The target was a plasmid stabilization protein from the Microgenomates group.

Target sequence: MTYQIFYVESVLEDIQRLDNVTKKRLKKKIEIYIKNPLRYASKLISPSLGTYRWRIGNYRVVFDLKDKQVIILKIKHRREIYR

Starting antibody Fv, with heavy (HC) and light (LC) chains each numbered sequentially: VH: EVKLHQSGAELVNPGASVKISCKAPGYTFTDLETEWVKQRPGHGLEWIGEIDPEDGKTNYNEKFKDKATFTADTSSNTAYMQLSSLTSDDSAVYYCAKRLFEYWGQGTTVTVSS VL: DIELTQSPSSMYASLGERVTITCKASQDVEGEFNWFQQKPGKSPKTLIYHTDNLEDGVPSRFSGSGSGQDYSLIISSLEFEDMGIYYCLQFFDNPWTFGGGTKLELK

Predicted complex (target, then binder):
């Protein structure tokens, strides 16, 4: 199953602030995870934060899944994800 | 079908080292971290740590940081765990698994003679 | 370290019986919780991942539930092949920790 990935604007801005090693690692893992998004995801209890979360190292990726679309809502360090 | 193959049983002297291998299919080896788990009779399961074969990044359970060393060889699709300064407490079955434990190895028995 | 208190440590049950095994974490683990079965002489096998998702090839009589600190594995109608030891795992924080195990034996 092929999923399309979308990033909200604030996430694109946050990605720009990351160092290149972190960007490469995030990109690689996201490309793997979107092949089976729910296999690697925790379901979040609070709907205001998003529906699902991936763990990539010290980073957390919060997303919604609708039909064949993965919508990335946040990418933050685990200590900062809910700010 | 994905299977992880571990190296064979080891009988070793106290104070020695042992290196356990865990071979995965190429399409799964670089995608996800390799997890290592210890099982002693009557002691259940203990997570030792993990290695990401893509960049070699490791995360160790602090309990094992001076005992275990992880490496990975992407050319052979094989992860390794070296156990050092072996004692009888290190006698156990050791498993590898892929992240989230979807796939487990068959286990490697290490017996440290007294 | 996050401690998992798994209950019961052992039990006998009859074929067709509903079996419930519980794990209580010492802190909220936000659903990052797996369940495993280990049969004698075999590697562990994942049954449930992320609290309540059934692994491919696992019979539908197995289910998981829970949130926060409290998690359960349920076998709706026990079958002969369900004998073995069951373990829970939290993977919320380093070190990842397993429960002490539940040995399930048939009457």
């Amino acid at each position: 199953m092929t999923y399309q990935i979308f990033y909200v604007e604030s996430v694109l801005e946050d990605i720009q602030r990351l160092d290149n090693v972190t960007k490469k690692r995030l990109k690689k893992k996201i490309e793997i995870y979107i092949k089976n998004p729910l296999r690697y995801a925790s379901k979040l209890i609070s709907p205001s934060l998003g529906t699902y979360r991936w763990r990539i190292g010290n980073y957390r990726v919060v997303f919604d899944l609708k039909d064949k679309q993965v919508i990335i809502l946040k990418i933050k360090h685990r200590r900062e994800i809910y700010r | 079908e994905v299977k992880l193959h571990q190296s064979g049983a080891e009988l070793v002297n106290p104070g020695a080292s042992v290196k356990i291998s865990c071979k995965a299919p190429g399409y799964t080896f670089t995608d996800l971290e390799t997890e290592w788990v210890k099982q002693r009779p009557g002691h259940g399961l203990e997570w030792i740590g993990e290695i990401d074969p893509e960049d070699g990044k490791t995360n160790y359970n602090e309990k094992f940081k001076d005992k275990a060393t992880f490496t990975a060889d992407t050319s052979s699709n094989t992860a390794y765990m070296q156990l050092s300064s072996l004692t009888s407490d290190d006698s156990a079955v050791y498993y590898c698994a892929k992240r989230l434990f979807e796939y487990w190895g068959q286990g490697t028995t290490v017996t440290v003679s007294s | 370290d996050i401690e998992l208190t798994q209950s019961p440590s052992s039990m006998y049950a009859s074929l067709g019986e509903r079996v419930t095994i519980t794990c209580k974490a010492s802190q909220d683990v936000e659903g990052e919780f797996n369940w495993f079965q280990q049969k004698p002489g075999k590697s562990p096998k994942t049954l449930i991942y992320h609290t309540d998702n059934l692994e491919d090839g696992v019979p539908s009589r197995f289910s998981g539930s829970g949130s926060g600190q409290d998690y359960s594995l349920i076998i709706s109608s026990l079958e002969f092949e369900d004998m073995g030891i069951y373990y829970c795992l939290q993977f919320f924080d380093n070190p990842w920790t397993f429960g002490g195990g539940t040995k399930l034996e048939l009457k």

All structures and binding outcomes described here were computed, and none was measured.

In the first step, the predicted effect of LC F92→Y on binding, judged against the starting design, was neutral. This CDR-L3 residue hydrogen-bonded to target R55 through its own backbone, and tyrosine kept that bond, so the added hydroxyl apparently had little to contribute. The starting design remained the running best.

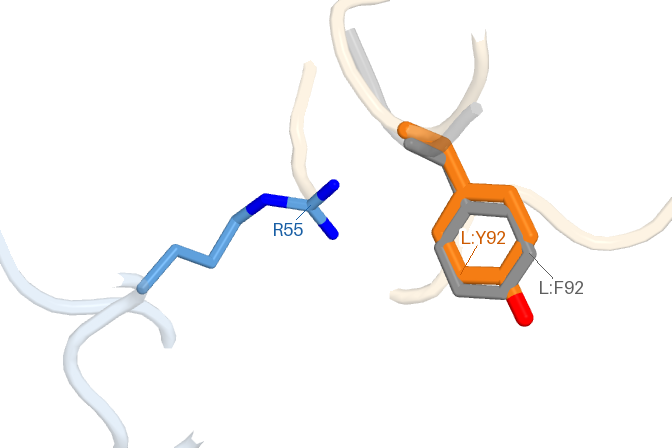
LC F92→Y near target R55, with the old side chain gray, the new one orange and target residues blue. Throughout, dashed lines are the polar contacts of just the one model drawn; the description keeps to bonds found in a majority of the models.

After LC Y49→D, the predicted affinity was far lower. The framework tyrosine had rested against target R39. Aspartate might seem a natural partner for arginine, but the variant had no reliable pose, leaving the loss unexplained. It was discarded.

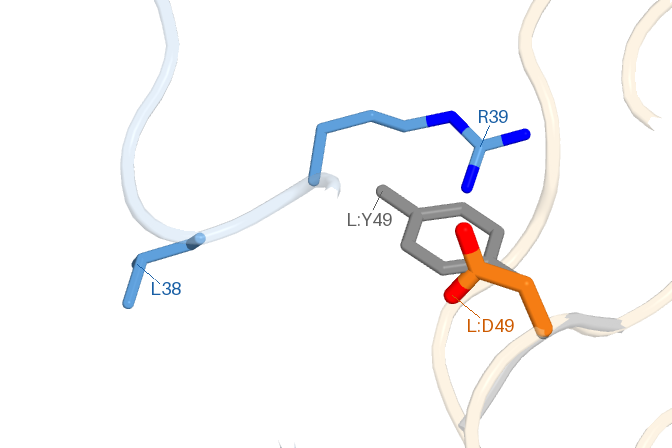
LC Y49→D, overlaid on the earlier pose, beside target L38 and R39.

Under LC Y49→T, modelled binding was essentially unaffected, and tyrosine stayed. Threonine only grazed target R39. LC H50 gained hydrogen bonds to the backbone of target R39 and Y40, while HC D55 lost its salt bridge to target R25. The ring thus seemed dispensable, which suggested that its removal alone had not caused the loss with aspartate.

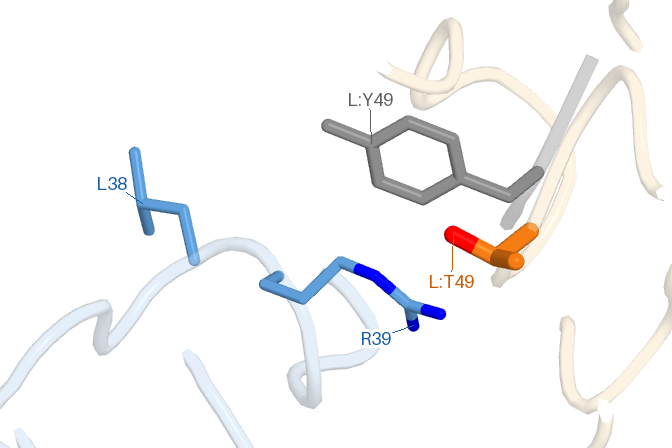
LC Y49→T beside target L38 and R39.

The computed effect of HC E102→Y + LC H50→L, judged against the running best, was a reduction in binding. The glutamate had formed a salt bridge with target R39, and the histidine had lain against target Y40, A41 and S42. The pair removed both a negative charge and a polar ring, but no dependable pose emerged and neither mutation could be singled out. Both were dropped.

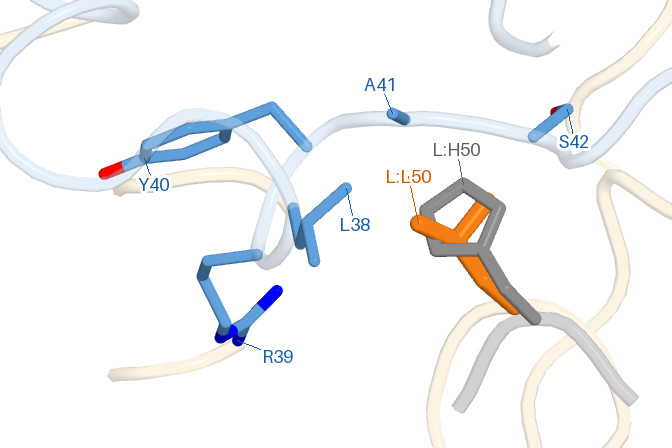
LC H50→L with target L38, R39, Y40, A41 and S42.

After HC L32→S, the expected affinity was about the same. Leucine in CDR-H1 had leaned on target Y40, whereas serine merely brushed target K29, to which HC D31 lost a backbone hydrogen bond. The leucine contact was probably worth little, though the running best kept it.

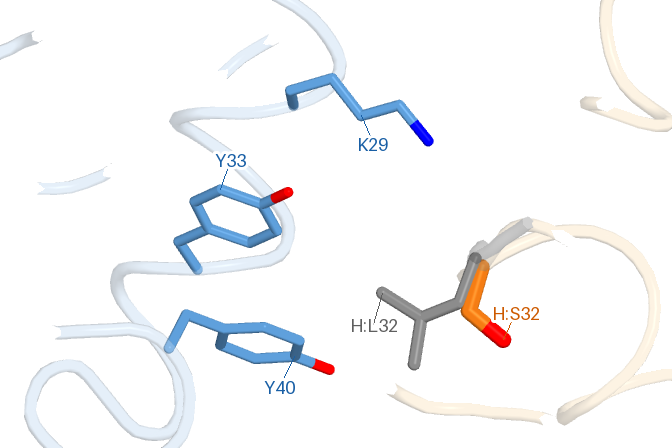
HC L32→S near target K29, Y33 and Y40.

Under HC D52→N + LC E30→D, predicted binding was far worse, and the pair was rejected. HC D52 had bridged target R25 and K29, and LC E30 had paired with target R53. Neutralizing one carboxylate and shortening the reach of the other could each have been costly. The variant's pose was too uncertain to settle the matter.

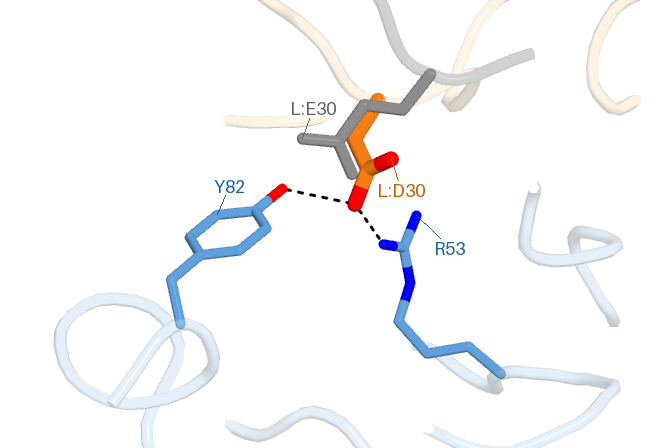
LC E30→D near target R53 and Y82.

The modelled effect of HC L32→K + HC D55→E was a large reduction in binding. The original residues had contacted target Y40 and R25, respectively. Lysine brought a positive charge toward an already basic surface, and glutamate lengthened a salt-bridging side chain. With no trustworthy pose, either explanation remained conjecture, and neither mutation was kept.

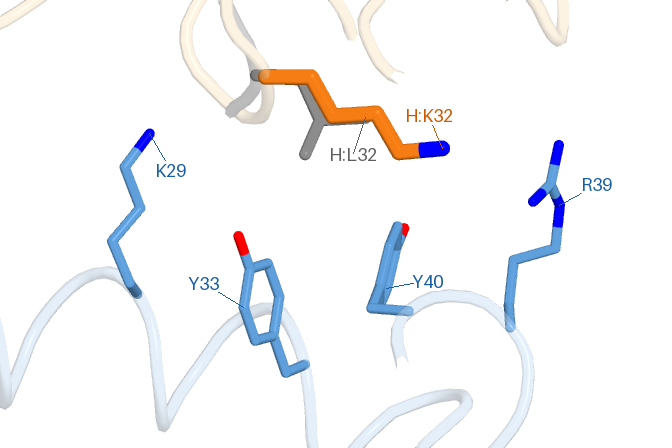
HC L32→K, overlaid on the earlier pose, near target K29, Y33, R39 and Y40.

After HC D52→E, the predicted affinity was about the same. Glutamate retained the salt bridge to target K29 but gave up the aspartate's contacts with target R25. Of the two pairings, the one with K29 may therefore have mattered more. The running best was unchanged.

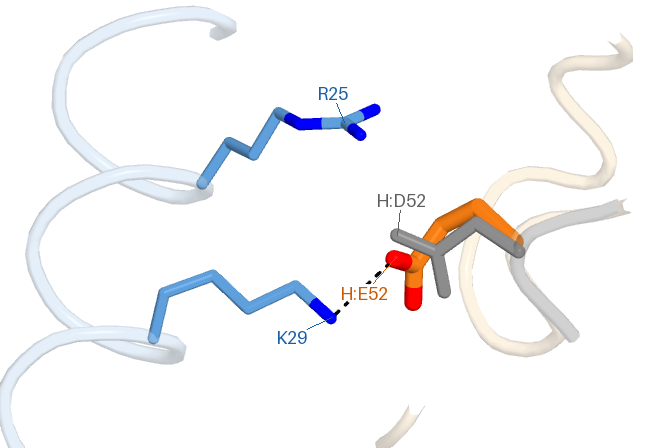
HC D52→E beside target R25 and K29.

Under HC E33→W, computed binding was far worse. The glutamate had formed salt bridges with both target R25 and K29. Tryptophan could not be placed with confidence, but the lost charge, the added bulk or both were plausible causes. Glutamate was retained.

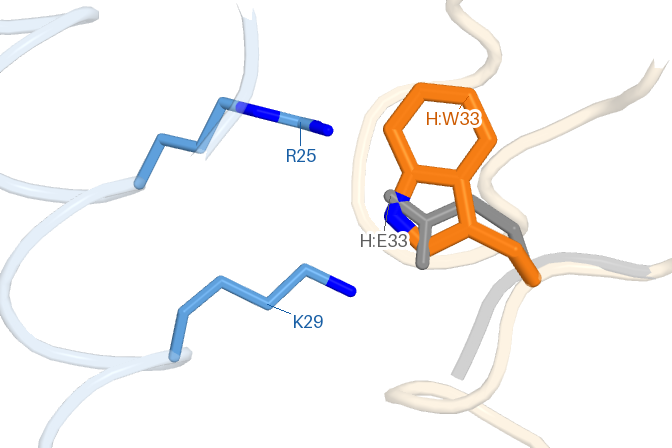
HC E33→W, overlaid on the earlier pose, beside target R25 and K29.

The predicted effect of HC K57→W on binding was an improvement. Lysine in CDR-H2 had made only glancing contact with target R25, a residue of like charge. Tryptophan packed against both R25 and target G57, and new packing appeared between HC E54 and target K28 and between LC E30 and target R53. An indole offers arginine a broad, electron-rich face, and the gain probably came from exchanging a positive charge for such a surface. This variant became the running best.

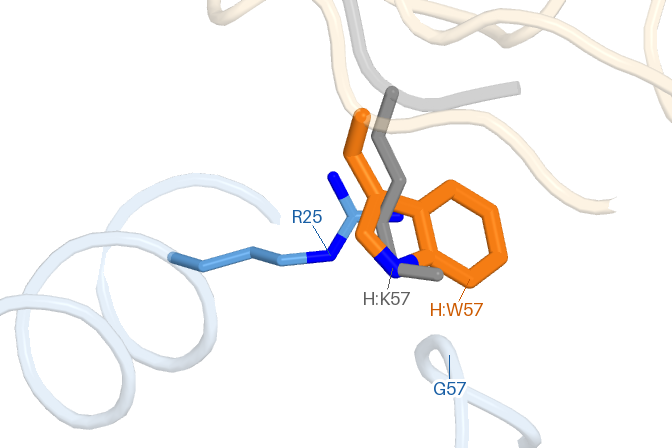
HC K57→W with target R25 and G57.

After HC L100→N, the modelled affinity was about the same. Leucine in CDR-H3 had nestled against target R39 and Y40, which asparagine scarcely reached, and HC E102 also stopped packing on R39. These nonpolar contacts seemed to contribute little. The mutation was not carried forward.

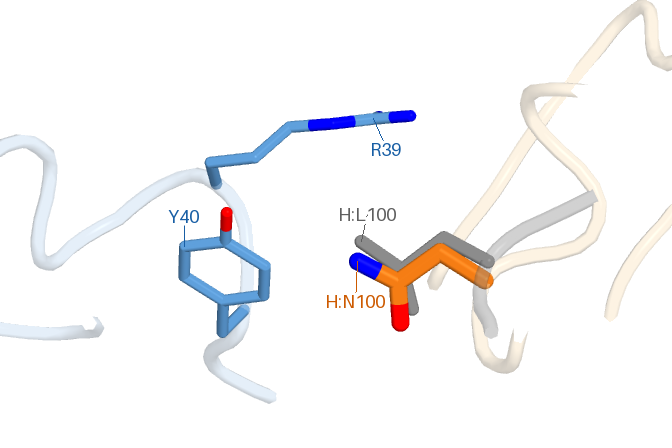
HC L100→N near target R39 and Y40.

Under LC G31→R + LC E32→D, predicted binding was better, and both entered the running best. Glycine had hardly met target S42. Arginine hydrogen-bonded to S42 through its own backbone, bonded to the backbone of target K43 and packed on target I45. The shorter acid at LC 32 preserved the salt bridge to target R53 and added a hydrogen bond to S42, while LC H50 gained one to the backbone of target A41. A closer hold on this loop likely explained the gain, although the credit could not be divided. Even a basic target could accommodate an arginine that found backbone and nonpolar partners.

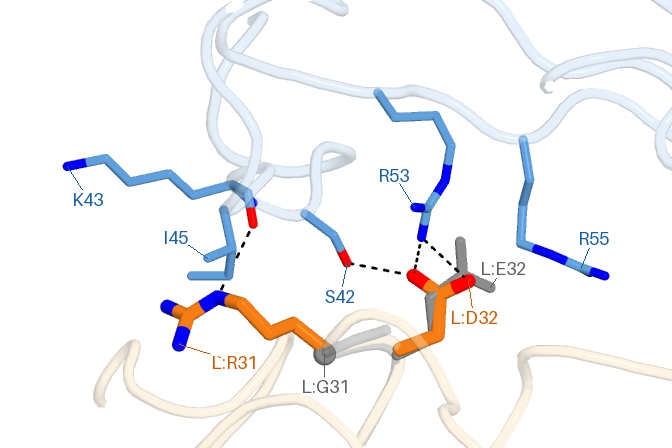
LC G31→R + LC E32→D with target S42, K43, I45, R53 and R55.

The computed effect of HC L32→Y on binding was an improvement. Where leucine had touched only target Y40, tyrosine packed on target I32 and Y40 and hydrogen-bonded to the latter. HC R99 moved away from the like charge of target R55 and engaged target Y33 and Y40, and HC D31 gained a salt bridge to target K28. These gains apparently outweighed the loss of the bridges from HC E33 and HC D52 to target R25. Since serine had been neutral here, the benefit probably required a hydroxyl carried on a large ring. Tyrosine joined the running best.

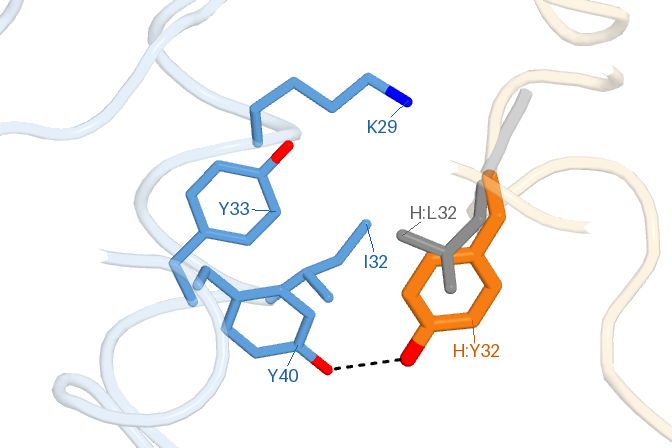
HC L32→Y among target K29, I32, Y33 and Y40.

After HC D55→L + LC Y49→W, the expected affinity was far lower. Leucine traded the salt bridge to target R25 for packing along target K24, R25 and K28. Tryptophan lay against target L38 and R39 but lacked the hydrogen bond that tyrosine by then made to R39. Extra nonpolar contact seemed a poor substitute for the polar interactions, though the share of each mutation was unknown. Both were set aside.

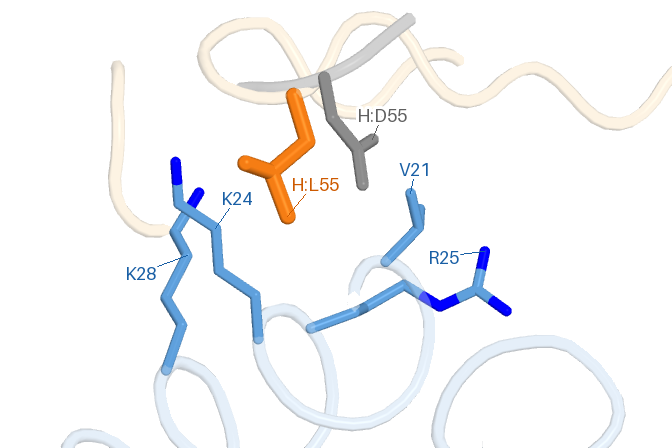
HC D55→L near target V21, K24, R25 and K28.

Under LC Y49→R, predicted binding was essentially unaffected. Arginine still packed on target R39 and hydrogen-bonded to its backbone, perhaps offsetting the closeness of two positive charges. That this position tolerated arginine and threonine but not aspartate showed the limits of simple charge matching. Tyrosine again stayed.

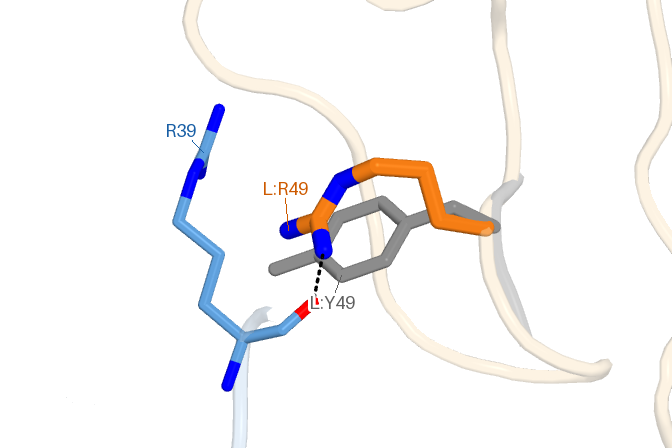
LC Y49→R beside target R39.

The modelled effect of HC D31→E on binding was neutral. Glutamate kept the backbone hydrogen bond to target K29 and the packing on target I32, but lost the salt bridge to target K28. HC D52 meanwhile regained its bridge to target R25, possibly in compensation. The running best kept aspartate.

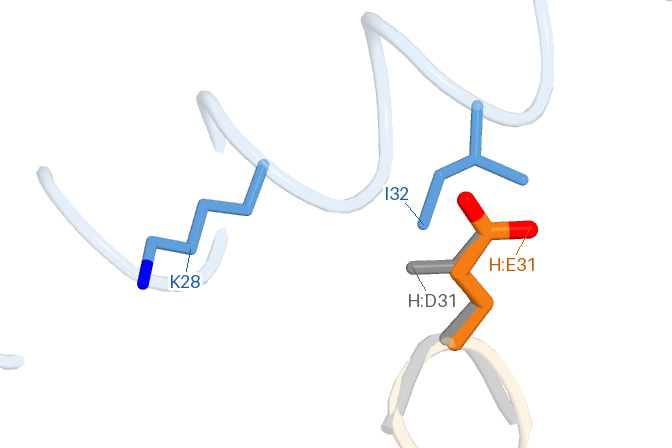
HC D31→E near target K28 and I32.

After HC E102→V + LC F92→S, the predicted affinity was far lower, and the pair was not adopted. Valine gave up the salt bridge to target R39, and serine lost the phenylalanine's packing on target Y82. HC R99 also came close to the like charge of R39. Both variants lacking HC E102 had fared poorly, hinting that its charge mattered, but each had carried a second mutation.

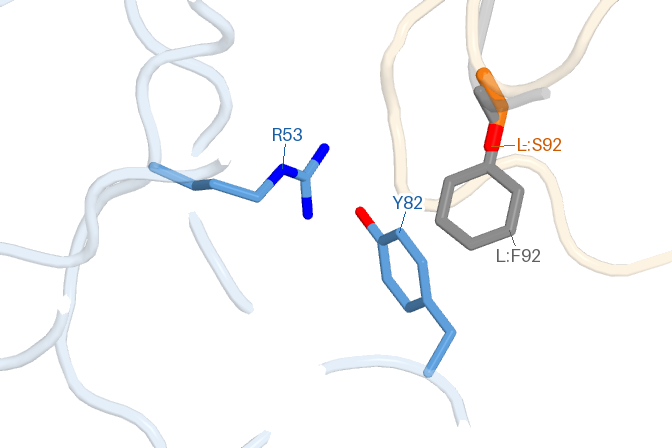
LC F92→S near target R53 and Y82.

The best design overall combined HC L32→Y + HC K57→W + LC G31→R + LC E32→D. It had a confidently modelled interface and was predicted to bind far better than the starting design.

Final sequence: VH: EVKLHQSGAELVNPGASVKISCKAPGYTFTDYETEWVKQRPGHGLEWIGEIDPEDGWTNYNEKFKDKATFTADTSSNTAYMQLSSLTSDDSAVYYCAKRLFEYWGQGTTVTVSS VL: DIELTQSPSSMYASLGERVTITCKASQDVERDFNWFQQKPGKSPKTLIYHTDNLEDGVPSRFSGSGSGQDYSLIISSLEFEDMGIYYCLQFFDNPWTFGGGTKLELK

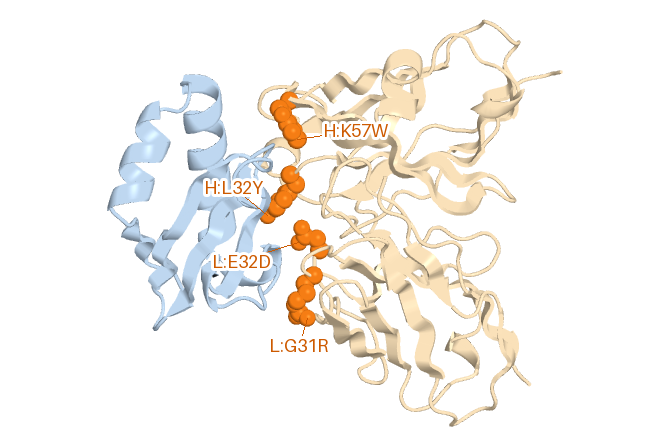
The final complex, with the target pale blue, the binder pale orange and the mutated side chains as orange spheres.

The predictions favored a binder that met this target's basic residues with carboxylates. HC D31, E33, D52, E54 and D55 faced the helix bearing target R25, K28 and K29. HC E102 and LC E55 paired with target R39, LC E30 and D32 with target R53, and LC D93 with target R78. The computed gains came from additions to this acidic array: an indole at HC 57 against target R25 and G57, a tyrosine at HC 32 against target I32 and Y40, and the LC R31 and D32 pair, which joined LC H50 on the target loop from A41 to I45.

Smaller polar residues at HC 32 and HC 100, glutamate at HC 31 and HC 52, and tyrosine at LC 92 were tolerated without predicted benefit. The predictions argued against tryptophan at HC 33 and aspartate at LC 49. On the weaker evidence of paired mutations, they also disfavored lysine at HC 32 and the removal of the negative charge at HC 52, HC 55 or HC 102.